# A minibinder against a Dasania Lrp/AsnC family regulator

The binder covered an exposed β-strand, the loop following it and one face of a neighbouring helix on an Lrp/AsnC family transcriptional regulator from Dasania. This surface offered backbone hydrogen bonds, hydrophobic side chains and an acidic patch on the helix. All structures were computed, and all binding outcomes were predicted from them rather than measured.

Target sequence: MDTLDKNLLALLLENSRLSITELAKRLQVTRATVQEHIRRLERSQIIQGYTVRLHPEYLQRQVCANVLIAADQKKLAQVSKKIEQIKAVQTLHSISGQYDLCAQVQEETTESLDQQIDKIISIEGIERTQTSIYLSRKFDRS

Starting binder: MSKRKKERGLVVIAEHDKKGVTYVLFSSYNGEVYELIELTELKDEGIKFELRSDDGVFETKDYKEAKKFFWSLVDEYMEINRKLEEEEQ

In silico complex, binder last:
Amino acid sequence: MDTLDKNLLALLLENSRLSITELAKRLQVTRATVQEHIRRLERSQIIQGYTVRLHPEYLQRQVCANVLIAADQKKLAQVSKKIEQIKAVQTLHSISGQYDLCAQVQEETTESLDQQIDKIISIEGIERTQTSIYLSRKFDRS
Amino acid sequence: MSKRKKERGLVVIAEHDKKGVTYVLFSSYNGEVYELIELTELKDEGIKFELRSDDGVFETKDYKEAKKFFWSLVDEYMEINRKLEEEEQ
């Protein structure tokens, strides 16, 4: 991925509604060059898609939680596989420190969140968890 | 010149280990505690709540009912916190 591709992606990440003409102007290249690079980035799956960011008042309420997990070191791969099967878990990271994994869990209600936490803690090999509920999203750059 | 700022605390934690599960809800505003609830499940024992700002004890051996009670309070305090944040904007 070359320098032009990096600069093009930076502009699109900030505002994907910029026109081909505006992108070409800012990048100091032709419109044809911008179009070619965008199509190449899409075909290679570097650009996997486009989406919209909605005002929070138009979003369905979500309850989000961070789950820190300490597990038997010999069972970490097994634990990770079982957590991956839980669709409410959006991401799972290996982390450093006193815990081994960190899961982000999203549900519609606190009752359904509690059910997902119960599923996580029932996995063989998990020794300890700590769940913290997100109170509010201050910003989101994704 | 710096002036005294509003202080808010809302803590919602669930911890699980081999002994059981502990749930904590703590809510405060400007140094006044609105709510402190600790729900602990222990094997072979019941569940007990302690309300710091209001002297009250809720005890049950129905773990599912205790969890529903805890999460209903969490919903209430999260809504209060959201409204307070909106008033500051």
């Amino acid at each position: 991925m070359d320098t032009l591709d990096k600069n093009l992606l930076a502009l699109l990440l900030e505002n994907s509604r910029l026109s081909i003409t505006e992108l070409a102007k800012r990048l100091q290249v032709t419109r044809a060059t911008v179009q070619e690079h965008i199509r190449r980035l899409e075909r290679s799956q570097i650009i996997q898609g486009y989406t919209v960011r909605l005002h929070p008042e138009y979003l369905q309420r979500q309850v989000c939680a961070n789950v820190l997990i300490a597990a038997d070191q010999k069972k970490l791969a097994q634990v990770s596989k079982k957590i991956e099967q839980i669709k409410a878990v959006q991401t799972l990271h290996s982390i450093s420190g006193q815990y081994d994994l960190c899961a982000q869990v999203q549900e519609e209600t606190t009752e359904s969140l509690d059910q997902q936490i119960d599923k996580i803690i029932s996995i063989e090999g998990i020794e300890r968890t700590q769940t913290s509920i997100y109170l509010s999203r201050k910003f989101d750059r994704s | 010149m710096s002036k005294r700022k509003k202080e808010r605390g809302l803590v919602v934690i669930a911890e699980h280990d081999k002994k059981g599960v502990t749930y904590v809800l703590f809510s405060s505003y400007n140094g006044e505690v609105y709510e402190l609830i600790e729900l602990t499940e222990l094997k072979d024992e019941g569940i007990k709540f302690e309300l710091r700002s209001d002297d009250g004890v809720f005890e049950t051996k129905d773990y599912k009912e205790a969890k529903k009670f805890f999460w209903s309070l969490v919903d209430e305090y999260m809504e209060i916190n959201r409204k307070l944040e909106e008033e500051e904007q």

The binder had 89 residues, and every residue numbered above 100 here belongs to the target. Initially, the binder's first strand paired with the target strand, Ala14 bonding to Thr131 and His16 to Thr129 through their backbones. Leu10 and Val12 lay against Leu135 and Ile133, respectively, while Lys67, Trp71 and Asp75 on the binder helix faced the target helix.

## The paired strands

The first mutant carried E7D, A14V and I37V. Ala14 had bonded to the Thr131 backbone, whereas Glu7 in a loop and Ile37 in the third strand had no lasting contact with the target. Together, the substitutions were predicted to improve binding greatly, and this mutant became the reference, the best design so far and the basis for further changes. Val14 kept the backbone bond. Val12 gained contact with Leu135, Ile13 with Ser132 and Tyr23 with Asp114, although Trp71 and Asp75 lost hydrogen bonds to the target helix. Valine favors β-structure and may have steadied the pairing, but its contribution was not isolated.

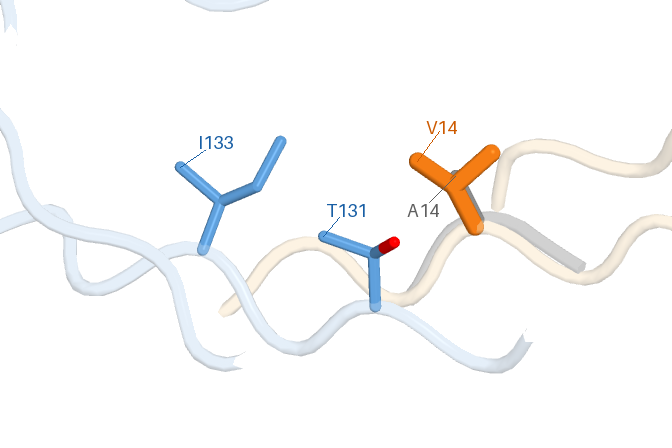
A14V beside target Thr131 and Ile133, with the old side chain in gray, the new one in orange and target residues in blue. Only one of the repeated predictions is pictured each time, with dashes for its possible hydrogen bonds; a bond that most other predictions lack is treated as absent in the text.

V12Q and H16Y altered the same strand. Val12 had paired with the Ile133 backbone and rested against Ile133 and Leu135; His16 had touched Ile121 and paired with Thr129. Binding was predicted to be severely impaired. Tyr16 kept those histidine contacts and added Ile126 and Glu127, but Gln12 only grazed Thr131. Placing a polar amide against hydrophobic side chains seemed the likelier cause.

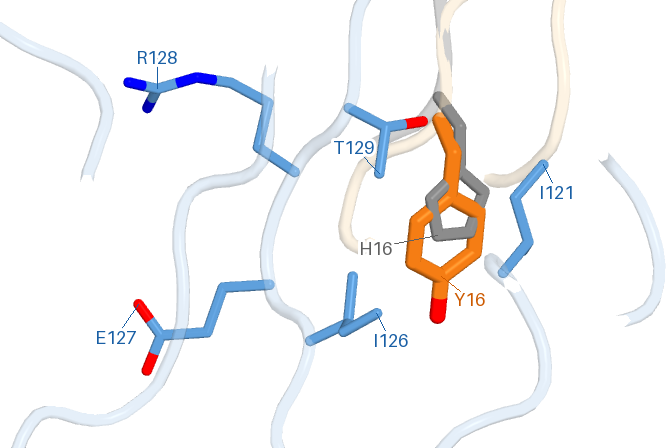
H16Y among target Ile121, Ile126, Glu127, Arg128 and Thr129.

Another mutant combined V11M, V14A and K67E. Val11 had brushed Ile133 and Leu135, Val14 had paired with Thr131, and Lys67 had formed salt bridges with Asp114 and Asp118. This set was predicted to impair binding greatly. The binder could not be placed reliably, so its new contacts were unknown. Repulsion between Glu67 and the aspartates was plausible, though the strand substitutions may have contributed.

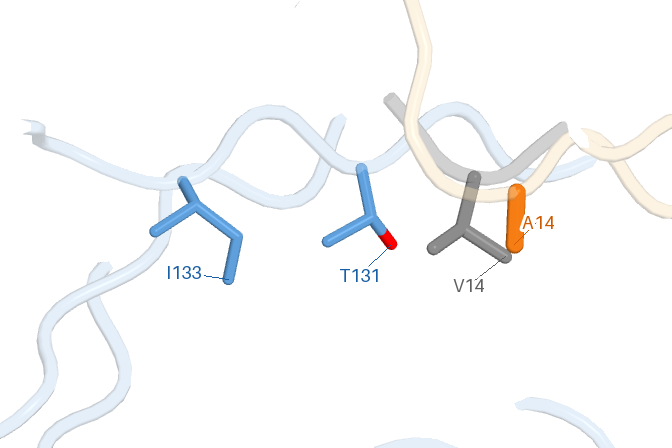
V14A near target Thr131 and Ile133.

E15T, V37I and F69V came next. Glu15 had hydrogen-bonded to Gln130, while neither Val37 nor Phe69, on the binder helix, had consistently touched the target. Predicted binding was essentially unchanged, and the reference was kept. Thr15 made only glancing contact with Thr129 and Gln130, suggesting that the glutamate's hydrogen bond was dispensable. The tolerated return of Ile37 also argued against that position explaining the earlier gain.

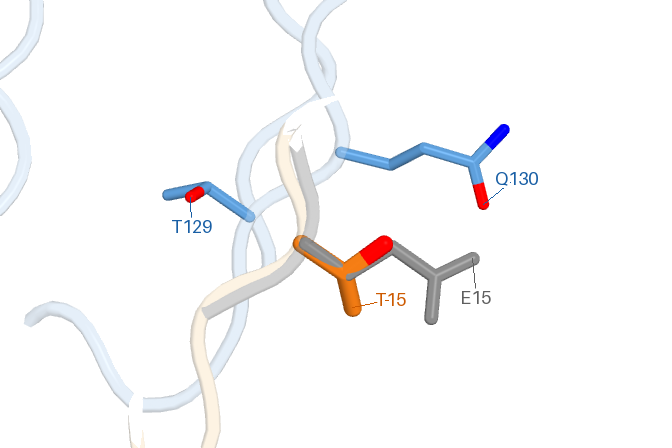
E15T opposite target Thr129 and Gln130.

## The acidic face of the target helix

K67V replaced the lysine that bridged to Asp114 and Asp118, and K68R changed a neighbour with no persistent target contact. The pair was predicted to impair binding. Val67 scarcely reached Asp114, and Arg68 found no steady partner. The lost salt bridges probably explained the decline, with a positive charge next door unable to stand in for them.

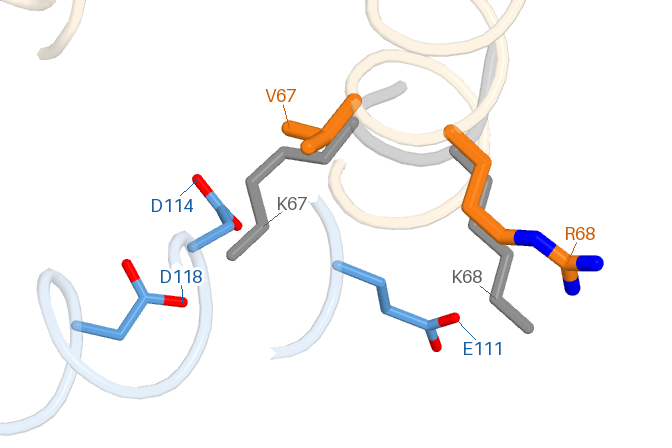
K67V and K68R with target Glu111, Asp114 and Asp118.

Y23R and L25I, on the binder's second strand, were combined with K67H. Tyr23 had leaned on Asp114 and hydrogen-bonded to it, Leu25 had skimmed Leu135, and Lys67 had engaged the aspartates. The prediction was for sharply impaired binding, and no dependable arrangement of the complex emerged. Histidine is shorter than lysine and mostly uncharged at neutral pH, so it may have served the acidic patch poorly, but the three effects could not be separated.

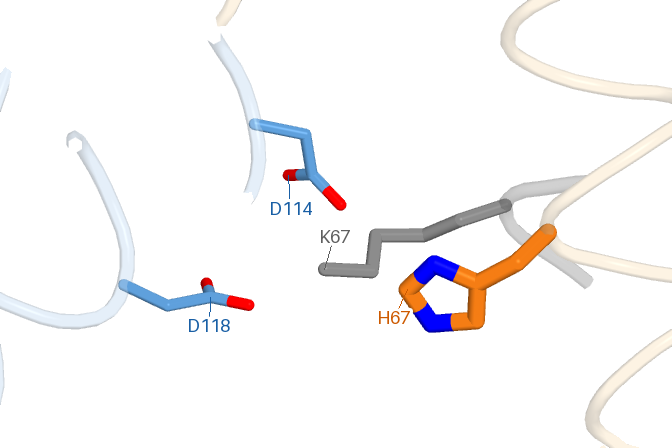
K67H facing target Asp114 and Asp118.

V14K and W71F changed the valine paired with Thr131 and the tryptophan lying across Thr110, Asp114 and Ile133. They were predicted to leave binding about the same and were not carried forward. Lys14 kept the backbone bond, touched Ile117 and formed salt bridges with Asp114 and Asp118. Phe71 retained the tryptophan's partners and added Glu111. The new bridges may have been offset by the cost of shielding charges from water, or by the smaller ring.

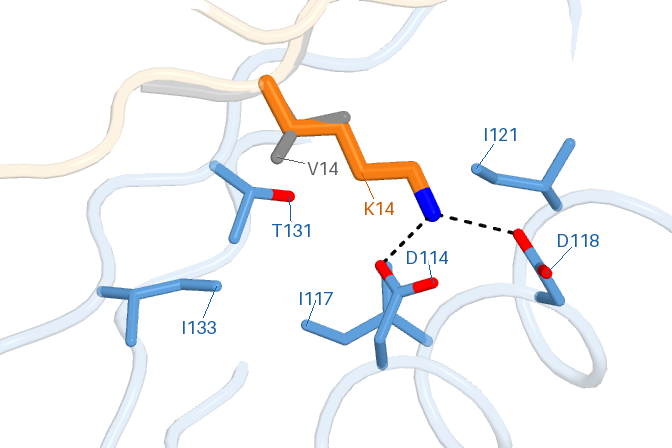
V14K with target Asp114, Ile117, Asp118, Ile121, Thr131 and Ile133.

## Along the target strand

V11G and V12R replaced adjacent valines. Val11 had lightly touched Ile133 and Leu135, while Val12 had nestled against them and paired with the Ile133 backbone. This mutant was predicted to impair binding severely. Gly11 had no stable contact, Arg12 merely brushed Thr131 and Ser132, and binder Val74 lost its contact with Leu135. Flexible glycine may have loosened the strand, and arginine, like glutamine before it, probably suited the hydrophobic patch poorly.

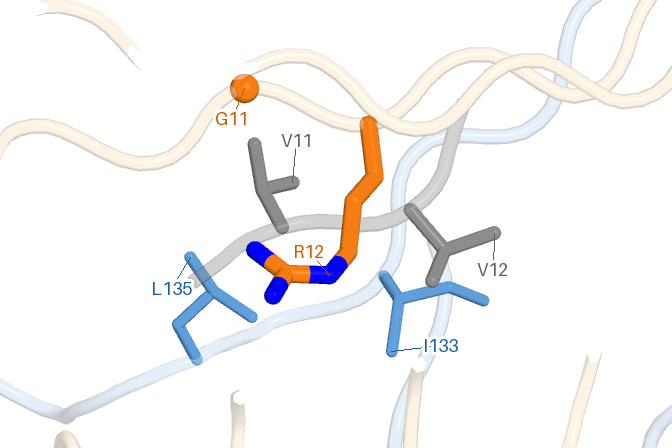
V12R and V11G beside target Ile133 and Leu135.

H16F, Y23F and W71Y exchanged aromatic side chains. His16 had contacted Ile121 and Thr129, Tyr23 had hydrogen-bonded to Asp114, and Trp71 had covered Thr110, Asp114 and Ile133. Little change in binding was predicted, so the reference stood. Phe16 and Tyr71 preserved their predecessors' contacts. Phe23 lost the hydrogen bond to Asp114, while Tyr71 supplied a new one. These positions appeared tolerant of other rings, although compensating effects were possible.

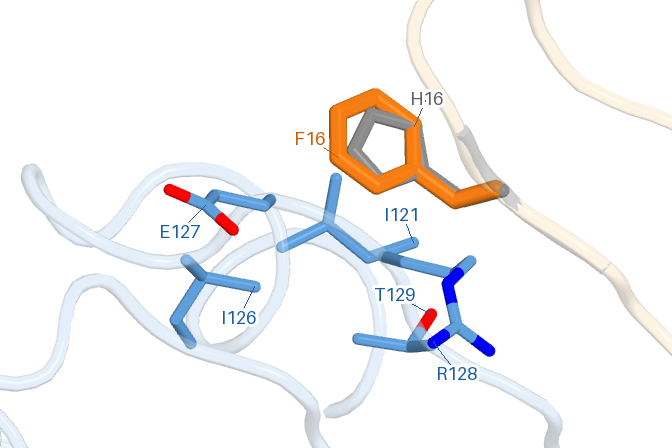
H16F near target Ile121 and the stretch from Ile126 to Thr129.

E15R and K18R introduced arginines where Glu15 had hydrogen-bonded to Gln130 and Lys18, in a binder loop, had just reached Glu127. Predicted binding stayed level, and neither was retained. Arg15 hydrogen-bonded to Gln130 and lay against it, Ile13 also met Gln130, and Arg18 remained marginal. Together with the threonine mutant, this implied that charge at position 15 mattered little.

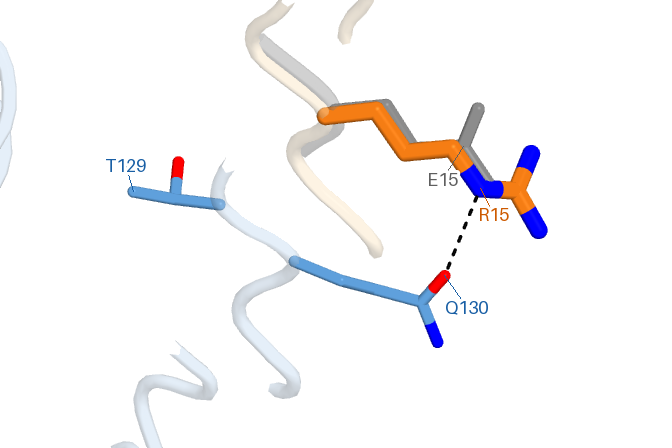
E15R alongside target Thr129 and Gln130.

## The hydrophobic sites at Leu135 and Ile121

L25M and V74I both involved Leu135, which Leu25 had grazed and Val74 had pressed against from the binder helix. The combination was predicted to impair binding greatly. Neither new side chain held a target contact, and Val12 also lost Leu135. Although both substitutions were chemically conservative, their altered shapes may have disturbed a closely fitted cluster.

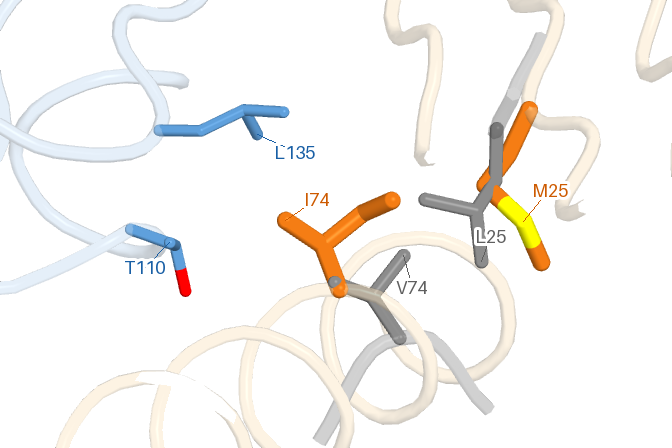
V74I and L25M with target Thr110 and Leu135.

H16Y was tried again, now with V21I. His16 had rested on Ile121 and paired with Thr129, while Val21, on the second strand, had no regular target partner. These substitutions were predicted to improve binding, and the mutant became the new reference. Tyr16 kept those contacts and added Arg128, Ile21 lightly touched Ile121, and binder Tyr63 gained a hydrogen bond to Asp118. The larger side chains may jointly have filled space around Ile121. The result also pointed to V12Q as the liability in the earlier tyrosine mutant.

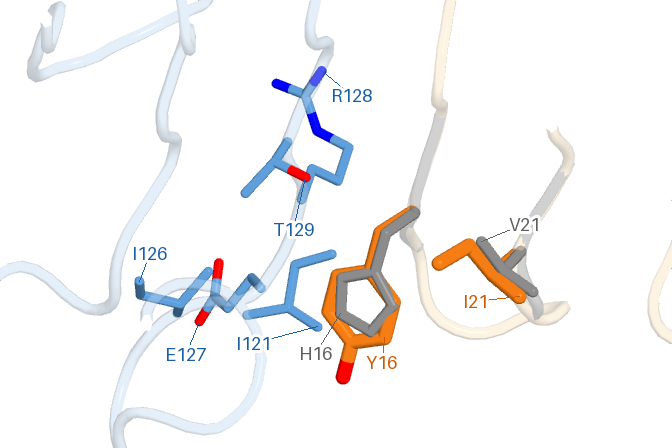
H16Y and V21I around target Ile121, Ile126, Glu127, Arg128 and Thr129.

L10I, V11P and V14F were made on this reference. Leu10 had lain against Leu135, Val11 had skimmed Ile133 and Leu135, and Val14 had paired with Thr131. Binding was predicted to be heavily impaired. Phe14 kept the backbone bond and contacted Ile117, Ile121 and Thr131, but Ile10 lost Leu135, Pro11 only grazed Ser132, and Tyr23 lost Asp114. Proline lacks a backbone amide hydrogen and may have distorted the strand; crowding by phenylalanine was also possible.

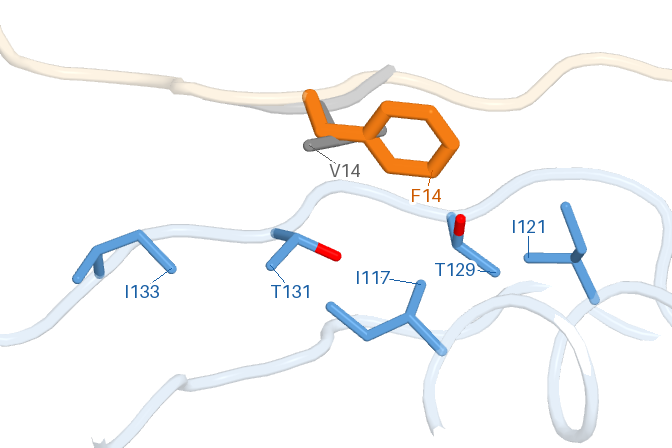
V14F among target Ile117, Ile121, Thr129, Thr131 and Ile133.

Y16E, K18H and V74H touched both hydrophobic sites. Tyr16 had contacted Ile121, Arg128 and Thr129, Lys18 had brushed Glu127, and Val74 had sat against Leu135. A large impairment of binding was predicted. The binder shifted, with Val12 now pairing with Thr131 instead of Ile133. Glu16 hardly met Ile121 and Glu127, His18 had no lasting contact, and His74 lay on Ile133. More polar side chains at these sites may have removed the packing that kept the strands in register.

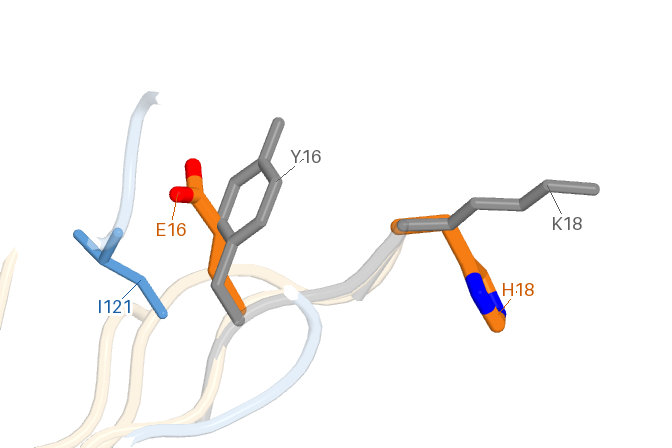
Y16E and K18H near target Ile121, with the old binder laid onto the new pose.

## Asp114, Asp118 and their surroundings

V14A and K67Q replaced the valine paired with Thr131 and the lysine bridging to the aspartates. They were predicted to impair binding strongly. Ala14 kept the backbone bond, but Gln67 offered only a hydrogen bond to Asp114. Tyr63 also lost Asp118, and Met78 lost Leu135. The missing charge and alanine's weaker preference for β-structure probably compounded each other.

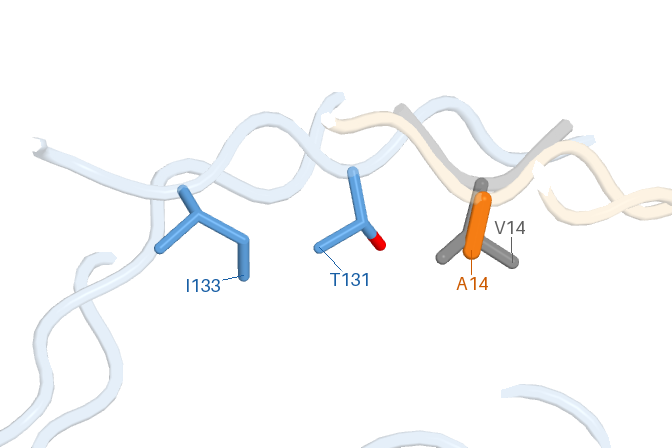
V14A next to target Thr131 and Ile133.

L10M, L25F and K67F were tested together. Leu10 had contacted Leu135 firmly and Leu25 faintly, while Lys67 had held its salt bridges. Here too, the substitutions were predicted to impair binding greatly. Met10 scarcely reached Leu135, although Phe25 now rested on it, and Phe67 lay against Thr110, Glu111 and Asp114. Aromatic packing apparently could not replace charge pairing, though the changes around Leu135 may also have been costly.

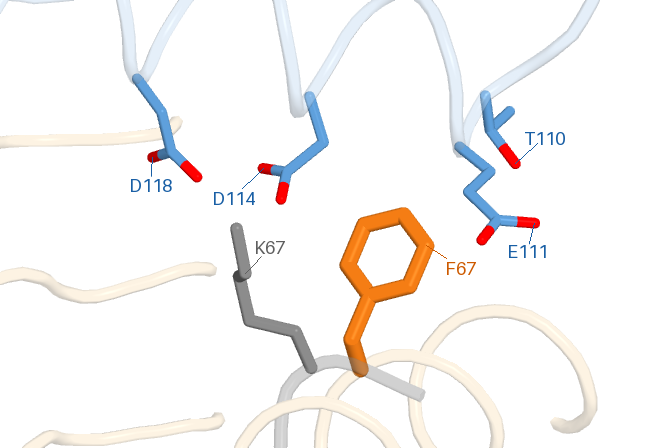
K67F with target Thr110, Glu111, Asp114 and Asp118.

## The whole interface

The best design carried E7D, A14V, H16Y, V21I and I37V. Together these were predicted to improve binding greatly over the start, and the interface was modelled with confidence.

Final binder: MSKRKKDRGLVVIVEYDKKGITYVLFSSYNGEVYELVELTELKDEGIKFELRSDDGVFETKDYKEAKKFFWSLVDEYMEINRKLEEEEQ

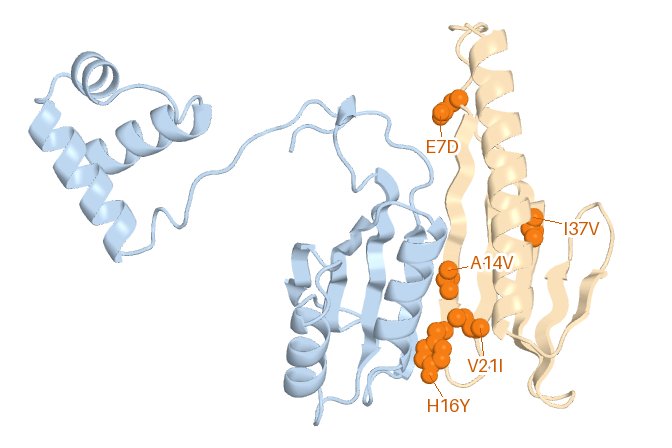
The final complex, with the target in pale blue, the binder in pale orange and side chains that differ from the start as orange spheres.

The predictions favored a binder strand whose positions 12, 14 and 16 paired with the backbones of target Ile133, Thr131 and Thr129. Valine suited positions 12 and 14, with lysine also tolerated at 14. Position 16 favored an aromatic ring against Ile121, best as tyrosine accompanied by Ile21. Binder Leu10, Val12, Val74 and Met78 formed a hydrophobic cluster around Leu135. At the acidic patch, Lys67 supplied positive charge, supported by hydrogen bonds from Tyr23 and Tyr63 and an aromatic side chain at 71. Position 15 was permissive.

Because substitutions always came in groups, these individual preferences remained inferences. The predictions argued against replacing Lys67, putting polar or charged residues at 12, introducing glycine or proline at 11 or glutamate at 16, and reshaping the side chains around Leu135, even conservatively.